Shaping an antibody Fv against the UPF0235 protein DRQ04_00630

How can an antibody grip a surface where greasy side chains, bare backbone and acidic groups lie side by side? This site on the UPF0235 protein DRQ04_00630 combines a strand, an acidic loop and a nearby helix. Covering its nonpolar parts can pay, but any polar group stripped of water needs a new partner.

Target sequence: MESVIRFRVKPGAGRNRVLGVDELGIVHVEIKEPPQKGKANRELIRFLARLTGIDREKIRIKSGLTSRDKRIAFEGADRETVLSRIIG

Starting Fv: VH: EVQLVQSGAEVKKPGESLKISCKGSGYFFFFLYIGWVRQMPGEGLEWLGIIYYRNSDTKYSPSFQGQVTISVDKSINTAYLHWSSLKASDTAMYFCARGNLYYPGRRGKLTAQQPWGQGTLVTVSS VL: EIQMTQSPSTLSASVGDRVTITCRASQSISNNLAWYQQKPGKAPKLLIYKASNLFSGVPSRFSASGSGTEFTLTISGLQPDDFATYYCQQLYSFPLAFGQGTKVEIK

All structures and binding effects here are computed, and none has been measured. Numbering runs sequentially along each chain rather than following an antibody scheme. Binder residues are marked VH or VL, and each mutant is made from the best design so far, called the parent.

At the start, VH CDR-H3 lies along the target's stretch from Leu19 to Glu23. VH CDR-H1 reaches the target's Glu80, Leu83, Ile87 and Gly88, while VL Tyr49 and VL Phe55 cover its Glu23 and Leu24.

1. The predicted effect of VH P104D on binding is neutral. VH Pro104, in CDR-H3, only grazes the target's Leu19, and aspartate makes no lasting contact, although neighboring VH Tyr103 now rests against the target's Arg17. The proline ring seems to contribute little. The parent stays.

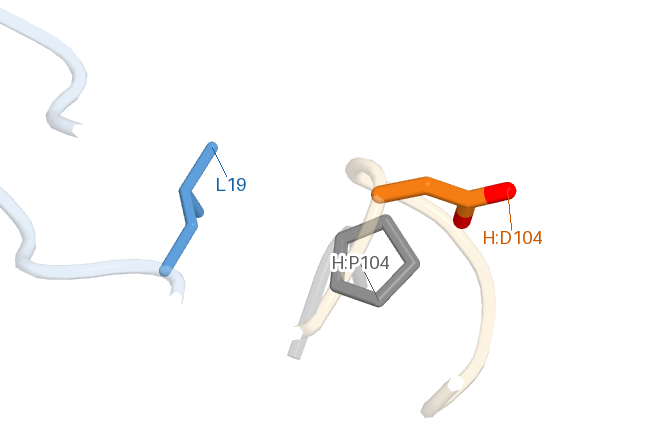
VH P104D near the target's Leu19, with the old side chain gray, the new one orange and the target blue. Each close-up shows one of several predicted models, with close polar atoms joined by dashes; the text follows the consensus of the predictions, so the two can differ.

2. Versus the parent, VH Y27R + VH N100M + VL Y49S is predicted to bind worse. In the parent, VH Tyr27 leans on the target's Glu80, VH Asn100 touches Val21 and hydrogen-bonds to the Asp22 backbone, and framework residue VL Tyr49 covers Glu23 and Leu24. The mutant cannot be placed reliably on the target, so its contacts are unknown and no single swap can be blamed.

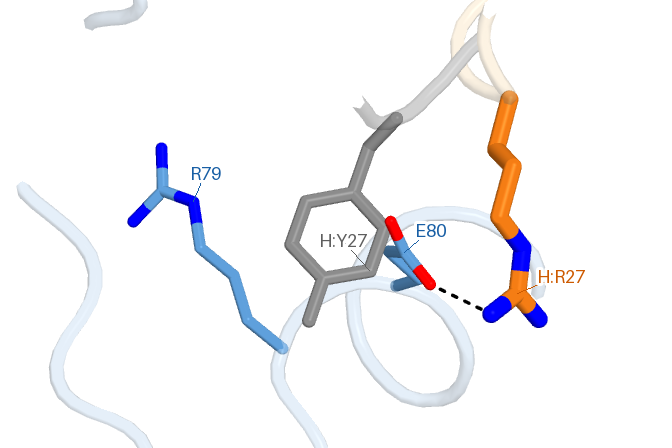
VH Y27R with the target's Arg79 and Glu80.

3. With VH N100D, predicted binding suffers. Again no dependable complex emerges, but this time the swap stands alone. Aspartate has nearly the shape of asparagine, yet it cannot donate a hydrogen bond to the target's backbone, and it brings negative charge toward the target's Asp22. Either could explain the loss.

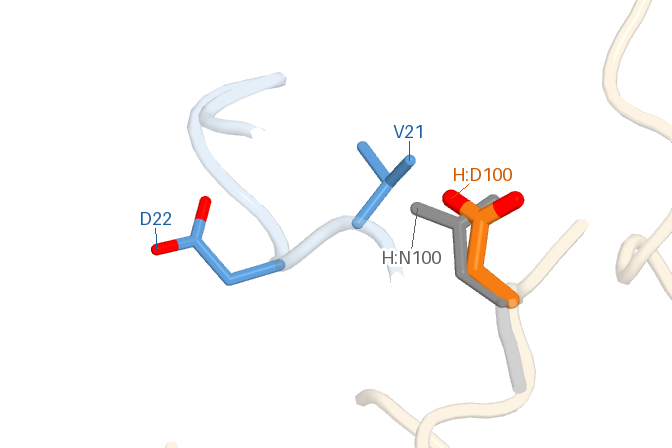
VH N100D with the target's Val21 and Asp22.

4. The modelled effect of VH R54N + VH Y103V + VH P104L is detrimental. VH Arg54, in CDR-H2, has no lasting target contact in the parent, VH Tyr103 pairs backbone to backbone with the target's Leu19, and VH Pro104 brushes that same residue. Valine could in principle keep the backbone bond, but the mutant's placement is too uncertain to tell, or to separate the swaps.

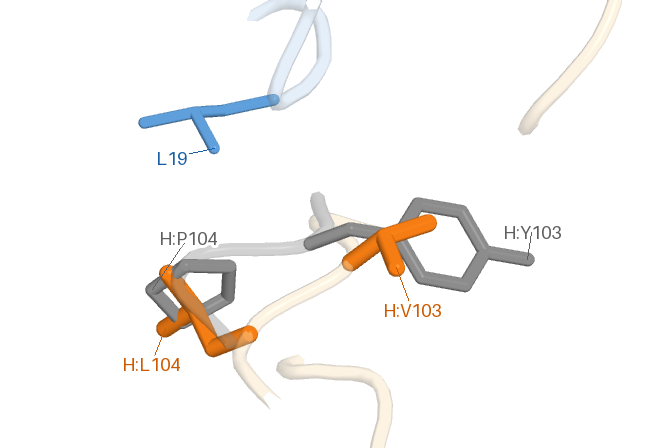
VH Y103V + VH P104L beside the target's Leu19.

5. Compared with the parent, VH P104R is expected to bind about equally well. Arginine gives up the proline's faint touch on the target's Leu19 and finds no steady partner. Since opposite charges give the same result here, this side chain probably faces solvent. The swap is not kept.

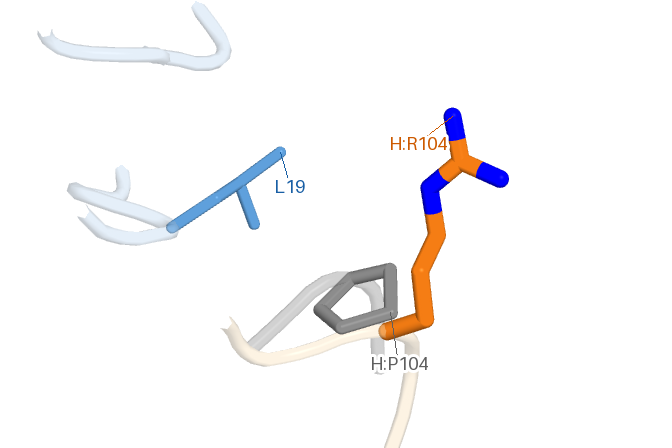
VH P104R near the target's Leu19.

6. As for VH Y27L, computed binding is essentially unaffected. The tyrosine in CDR-H1 rests on Glu80 in the target's helix, whereas leucine only just reaches it. The aromatic ring appears dispensable, though a purely nonpolar replacement brings no gain. The starting design remains the parent.

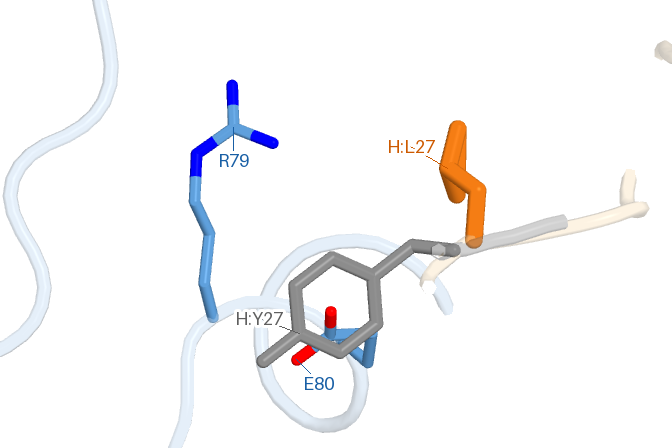
VH Y27L with the target's Arg79 and Glu80.

7. The predicted effect of VH Y102L is favorable. The tyrosine in CDR-H3 lies on the target's Gly20 and His28, and leucine keeps both while adding Val21 and Asp22. Glycine has no side chain, which leaves the strand's surface open, and a compact, branched group may settle there better than a broad ring. This mutant becomes the parent.

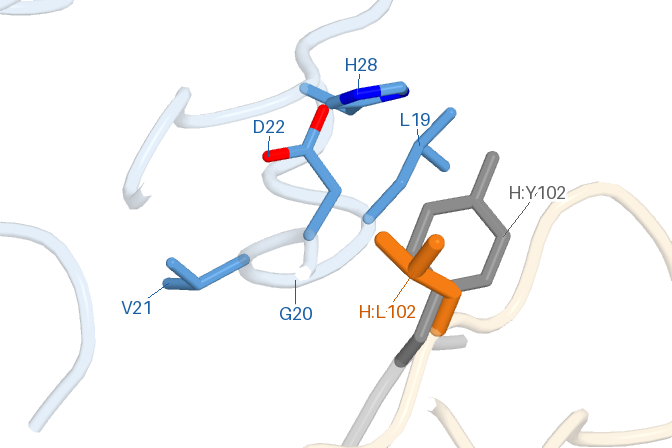
VH Y102L among the target's Leu19, Gly20, Val21, Asp22 and His28.

8. Against this new parent, VH L32Y is predicted to bind worse. VH Leu32, in CDR-H1, has no lasting contact with the target, and the mutant yields no trustworthy complex. Contacts therefore do not explain the loss, though the larger ring might disturb the binder's own loops.

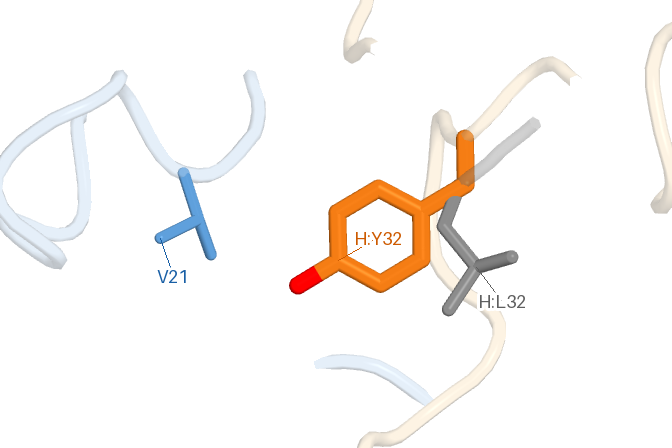
VH L32Y near the target's Val21.

9. With VH F30G + VH L101I + VH P104D, modelled binding improves. VH Phe30 lies against the target's Ile87 and Gly88, while glycine instead makes a backbone-to-backbone hydrogen bond with Gly88. VH Ile101 skims the target's Leu19 to Val21 just as leucine does, and VH Asp104 makes no steady contact. VH Tyr103 also gains packing against the target's Arg17 and Leu19. VH P104D was neutral alone in an earlier parent, but the credit cannot be assigned to any one swap. All three are carried forward.

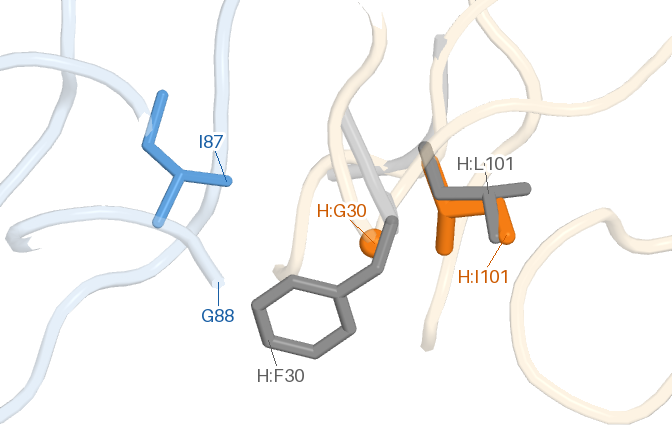
VH F30G + VH L101I, with the target's Ile87 and Gly88.

10. The computed effect of VH L102M is detrimental. In this parent, VH Leu102 sits on the target's Leu19, Gly20, Asp22 and His28. Methionine keeps these and adds Val21, but VH Tyr103 loses its packing on Leu19 and VH Gly30 its bond to Gly88. The longer, more flexible chain may fit at its neighbors' expense, so touching more residues need not help.

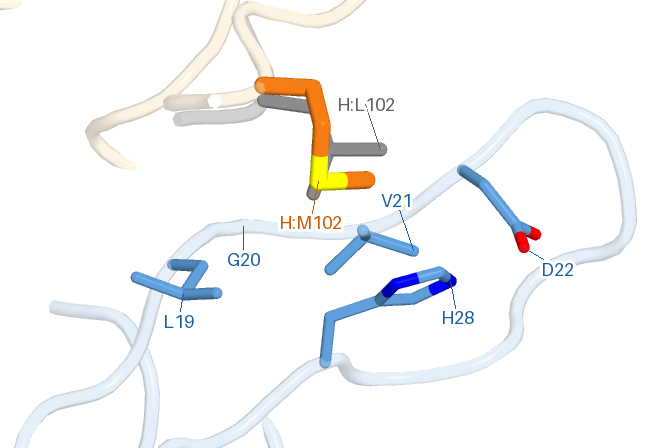
VH L102M with the target's Leu19 to Asp22 and His28.

11. Versus the parent, VL Y49F is expected to bind about as well. Phenylalanine covers the target's Glu23 and Leu24 as tyrosine does, suggesting that the hydroxyl adds little. VL Phe55 slips off Leu24 and the bond from VH Gly30 to the target's Gly88 disappears, with no clear net cost. Tyrosine is retained.

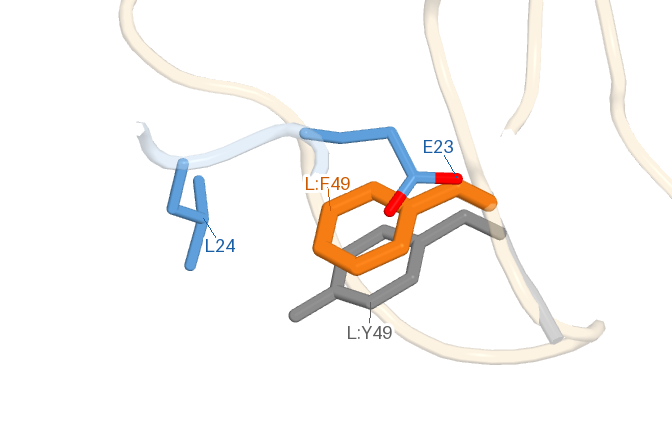
VL Y49F with the target's Glu23 and Leu24.

12. In the case of VL F55V, predicted binding suffers. The phenylalanine in CDR-L2 lies over the target's Glu23 and Leu24, while valine holds neither, probably because it is too short. Elsewhere, backbone partners shift from the target's Gly88 to Ile87 for VH Gly30 and from Val21 to Asp22 for VH Asn100, and VH Tyr103 leaves Arg17.

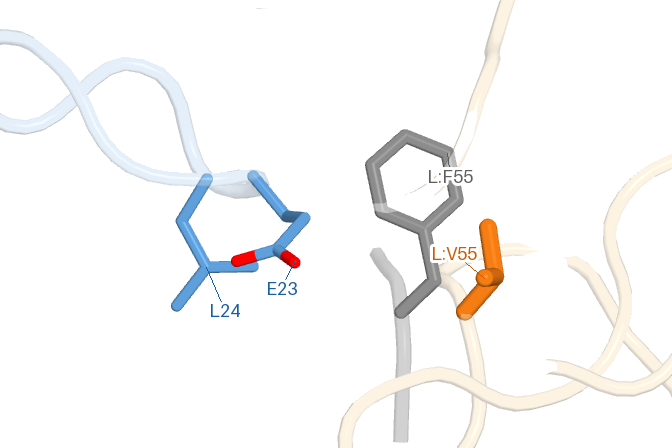
VL F55V with the target's Glu23 and Leu24.

13. The modelled effect of VH L32Y + VH K109Y + VL N32Y is unfavorable. None of these positions, in CDR-H1, CDR-H3 and CDR-L1, holds the target before or after. Yet VH Phe31 loses the target's Ile87, VH Asn100 its packing on Val21, and VH Gly30 its bond to Gly88, which suggests an indirect disturbance. VH L32Y scored poorly alone in an earlier parent and may contribute again.

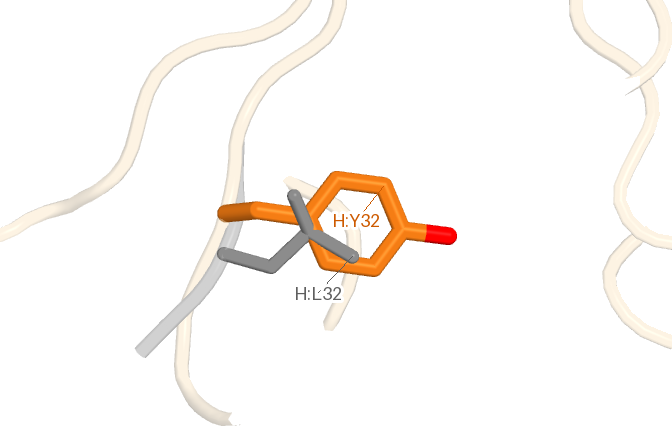
VH L32Y, with no target residue close enough to be drawn.

14. Relative to the parent, VL S56R is predicted to bind worse. Both serine and arginine at this CDR-L2 position merely graze the target's Leu24, so the contacts leave the loss unexplained. Arginine forms no salt bridge here, despite the acidic loop nearby.

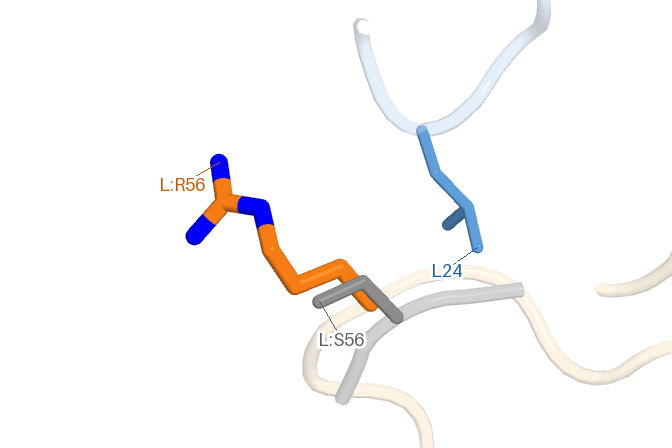
VL S56R near the target's Leu24.

15. With VH L102E, computed binding suffers greatly. Glutamate keeps packing against the target's Asp22 but gives up leucine's hold on Leu19, Gly20 and His28, and its charge sits close to Asp22 and Glu23. Repulsion and lost nonpolar contact probably act together. The surroundings rearrange too: among other shifts, VH Ala112 stops packing against the target's Glu23, and VL Lys50 gains a salt bridge to it that does not make up the loss.

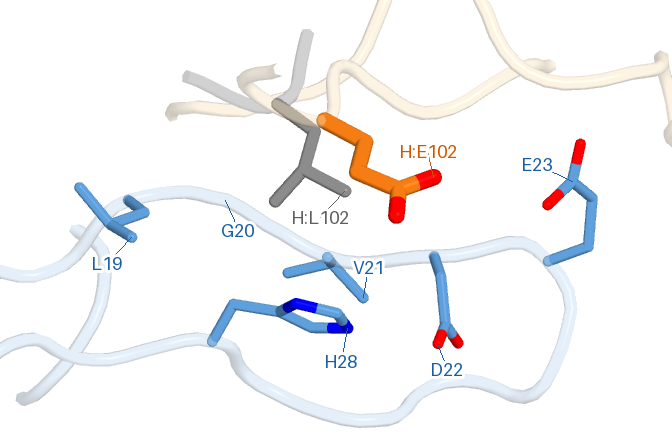
VH L102E with the target's Leu19 to Glu23 and His28.

16. The predicted effect of VH Y27Q is favorable. Glutamine rests on the target's Glu80 as tyrosine does. Meanwhile VH Asn100 gains a hydrogen bond to the target's Asp22 backbone, and VH Gly30 loses its bond to Gly88. A flexible, polar side chain may suit this charged helix surface better than tyrosine or leucine, although the local contacts do not establish that. This mutant becomes the parent.

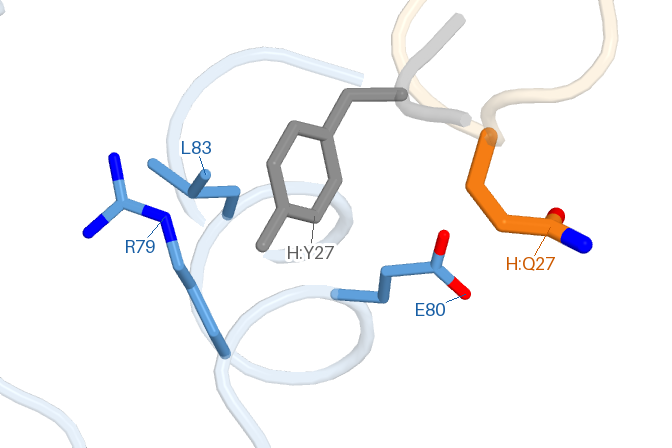
VH Y27Q with the target's Arg79, Glu80 and Leu83.

17. Versus the parent, VL Y49I is expected to bind worse. Isoleucine still touches the target's Glu23 and Leu24, but VH Asn100 and VH Gln114 lose their hydrogen bonds to the backbone of Asp22 and Glu23, respectively, and VL Phe55 leaves Leu24. Since phenylalanine is tolerated here, a flat ring may be what keeps the target's loop seated.

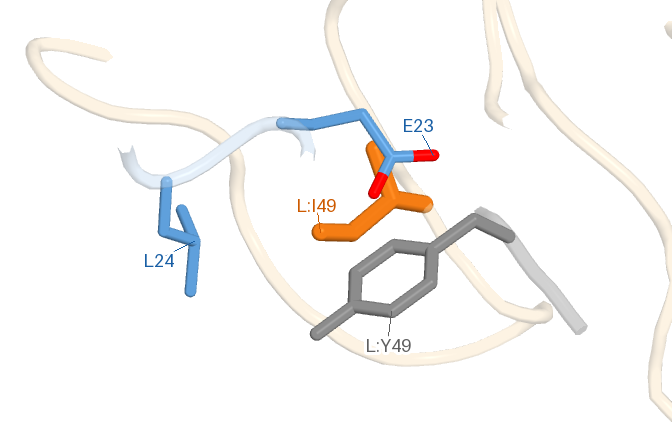
VL Y49I with the target's Glu23 and Leu24.

18. With VH F31P + VH L102V + VL Y49N, modelled binding falls sharply. VH Phe31 spans the target's Val18, Leu19, Gly20 and Ile87, whereas proline touches Val21 and Ile87. VH Val102 meets Asp22 and Glu23, abandoning Leu19, Gly20 and His28, and VL Asn49 has no lasting contact. The whole Fv sits differently, plausibly because several supports shrink at once, and their individual costs cannot be separated.

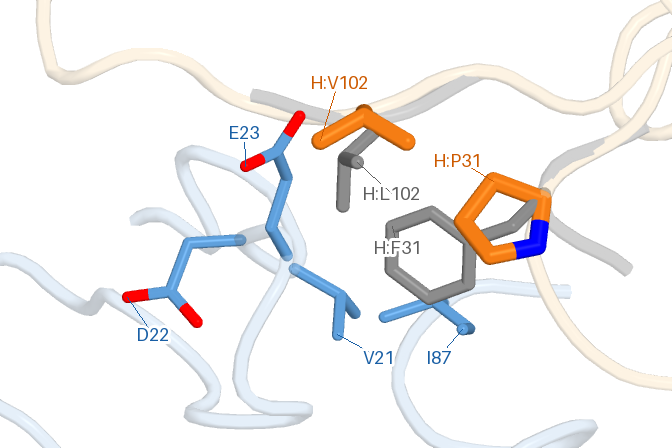
VH L102V + VH F31P with the target's Val21, Asp22, Glu23 and Ile87, the old binder laid onto the new pose.

The best design is mutant 16, which carries VH Y27Q + VH F30G + VH L101I + VH Y102L + VH P104D and an unchanged VL. It is predicted to bind far better than the start, with a confidently modelled interface.

Final Fv: VH: EVQLVQSGAEVKKPGESLKISCKGSGQFFGFLYIGWVRQMPGEGLEWLGIIYYRNSDTKYSPSFQGQVTISVDKSINTAYLHWSSLKASDTAMYFCARGNILYDGRRGKLTAQQPWGQGTLVTVSS VL: EIQMTQSPSTLSASVGDRVTITCRASQSISNNLAWYQQKPGKAPKLLIYKASNLFSGVPSRFSASGSGTEFTLTISGLQPDDFATYYCQQLYSFPLAFGQGTKVEIK

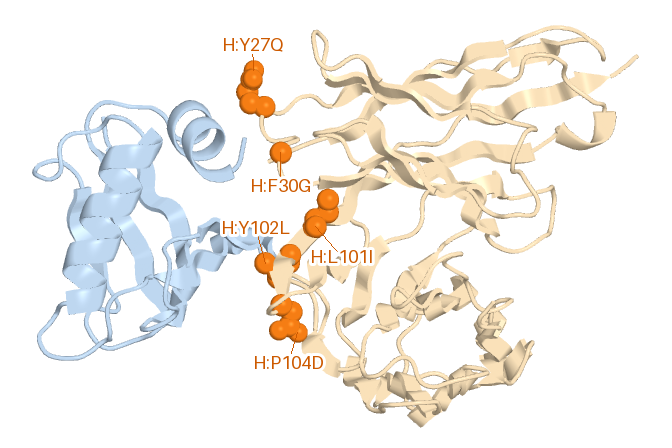
The final complex, with the target pale blue, the binder pale orange and side chains that differ from the start as orange spheres.

For this target, the predictions favor a compact nonpolar side chain over the strand at Gly20 and His28, with leucine at VH 102 ahead of tyrosine, methionine and especially glutamate. VH Phe31 bridges that strand and the target's Ile87, though it is never swapped alone. Over the target's Glu23 and Leu24, aromatic rings are preferred: tyrosine or phenylalanine at VL 49, and phenylalanine at VL 55. Beside the target's Glu80, glutamine does best at VH 27.

The modelled polar grip is largely on the target's backbone. Neutral amides at VH Asn100 and VH Gln114 bond to the stretch from Val21 to Glu23, and the main chain of VH Tyr103 pairs with Leu19. The backbones of VH Gly105 and VH Ala112 add bonds to the target's Arg17 and Glu23. VH 104 tolerates either charge, and the bond from VH Gly30 to the target's Gly88 appears dispensable.

The predictions argue against acidic side chains at VH 100 and VH 102, near the target's Asp22 and Glu23, and against trading the VL rings for aliphatic groups. They also disfavor tyrosine at VH 32 and arginine at VL 56, where added bulk brings no new contact.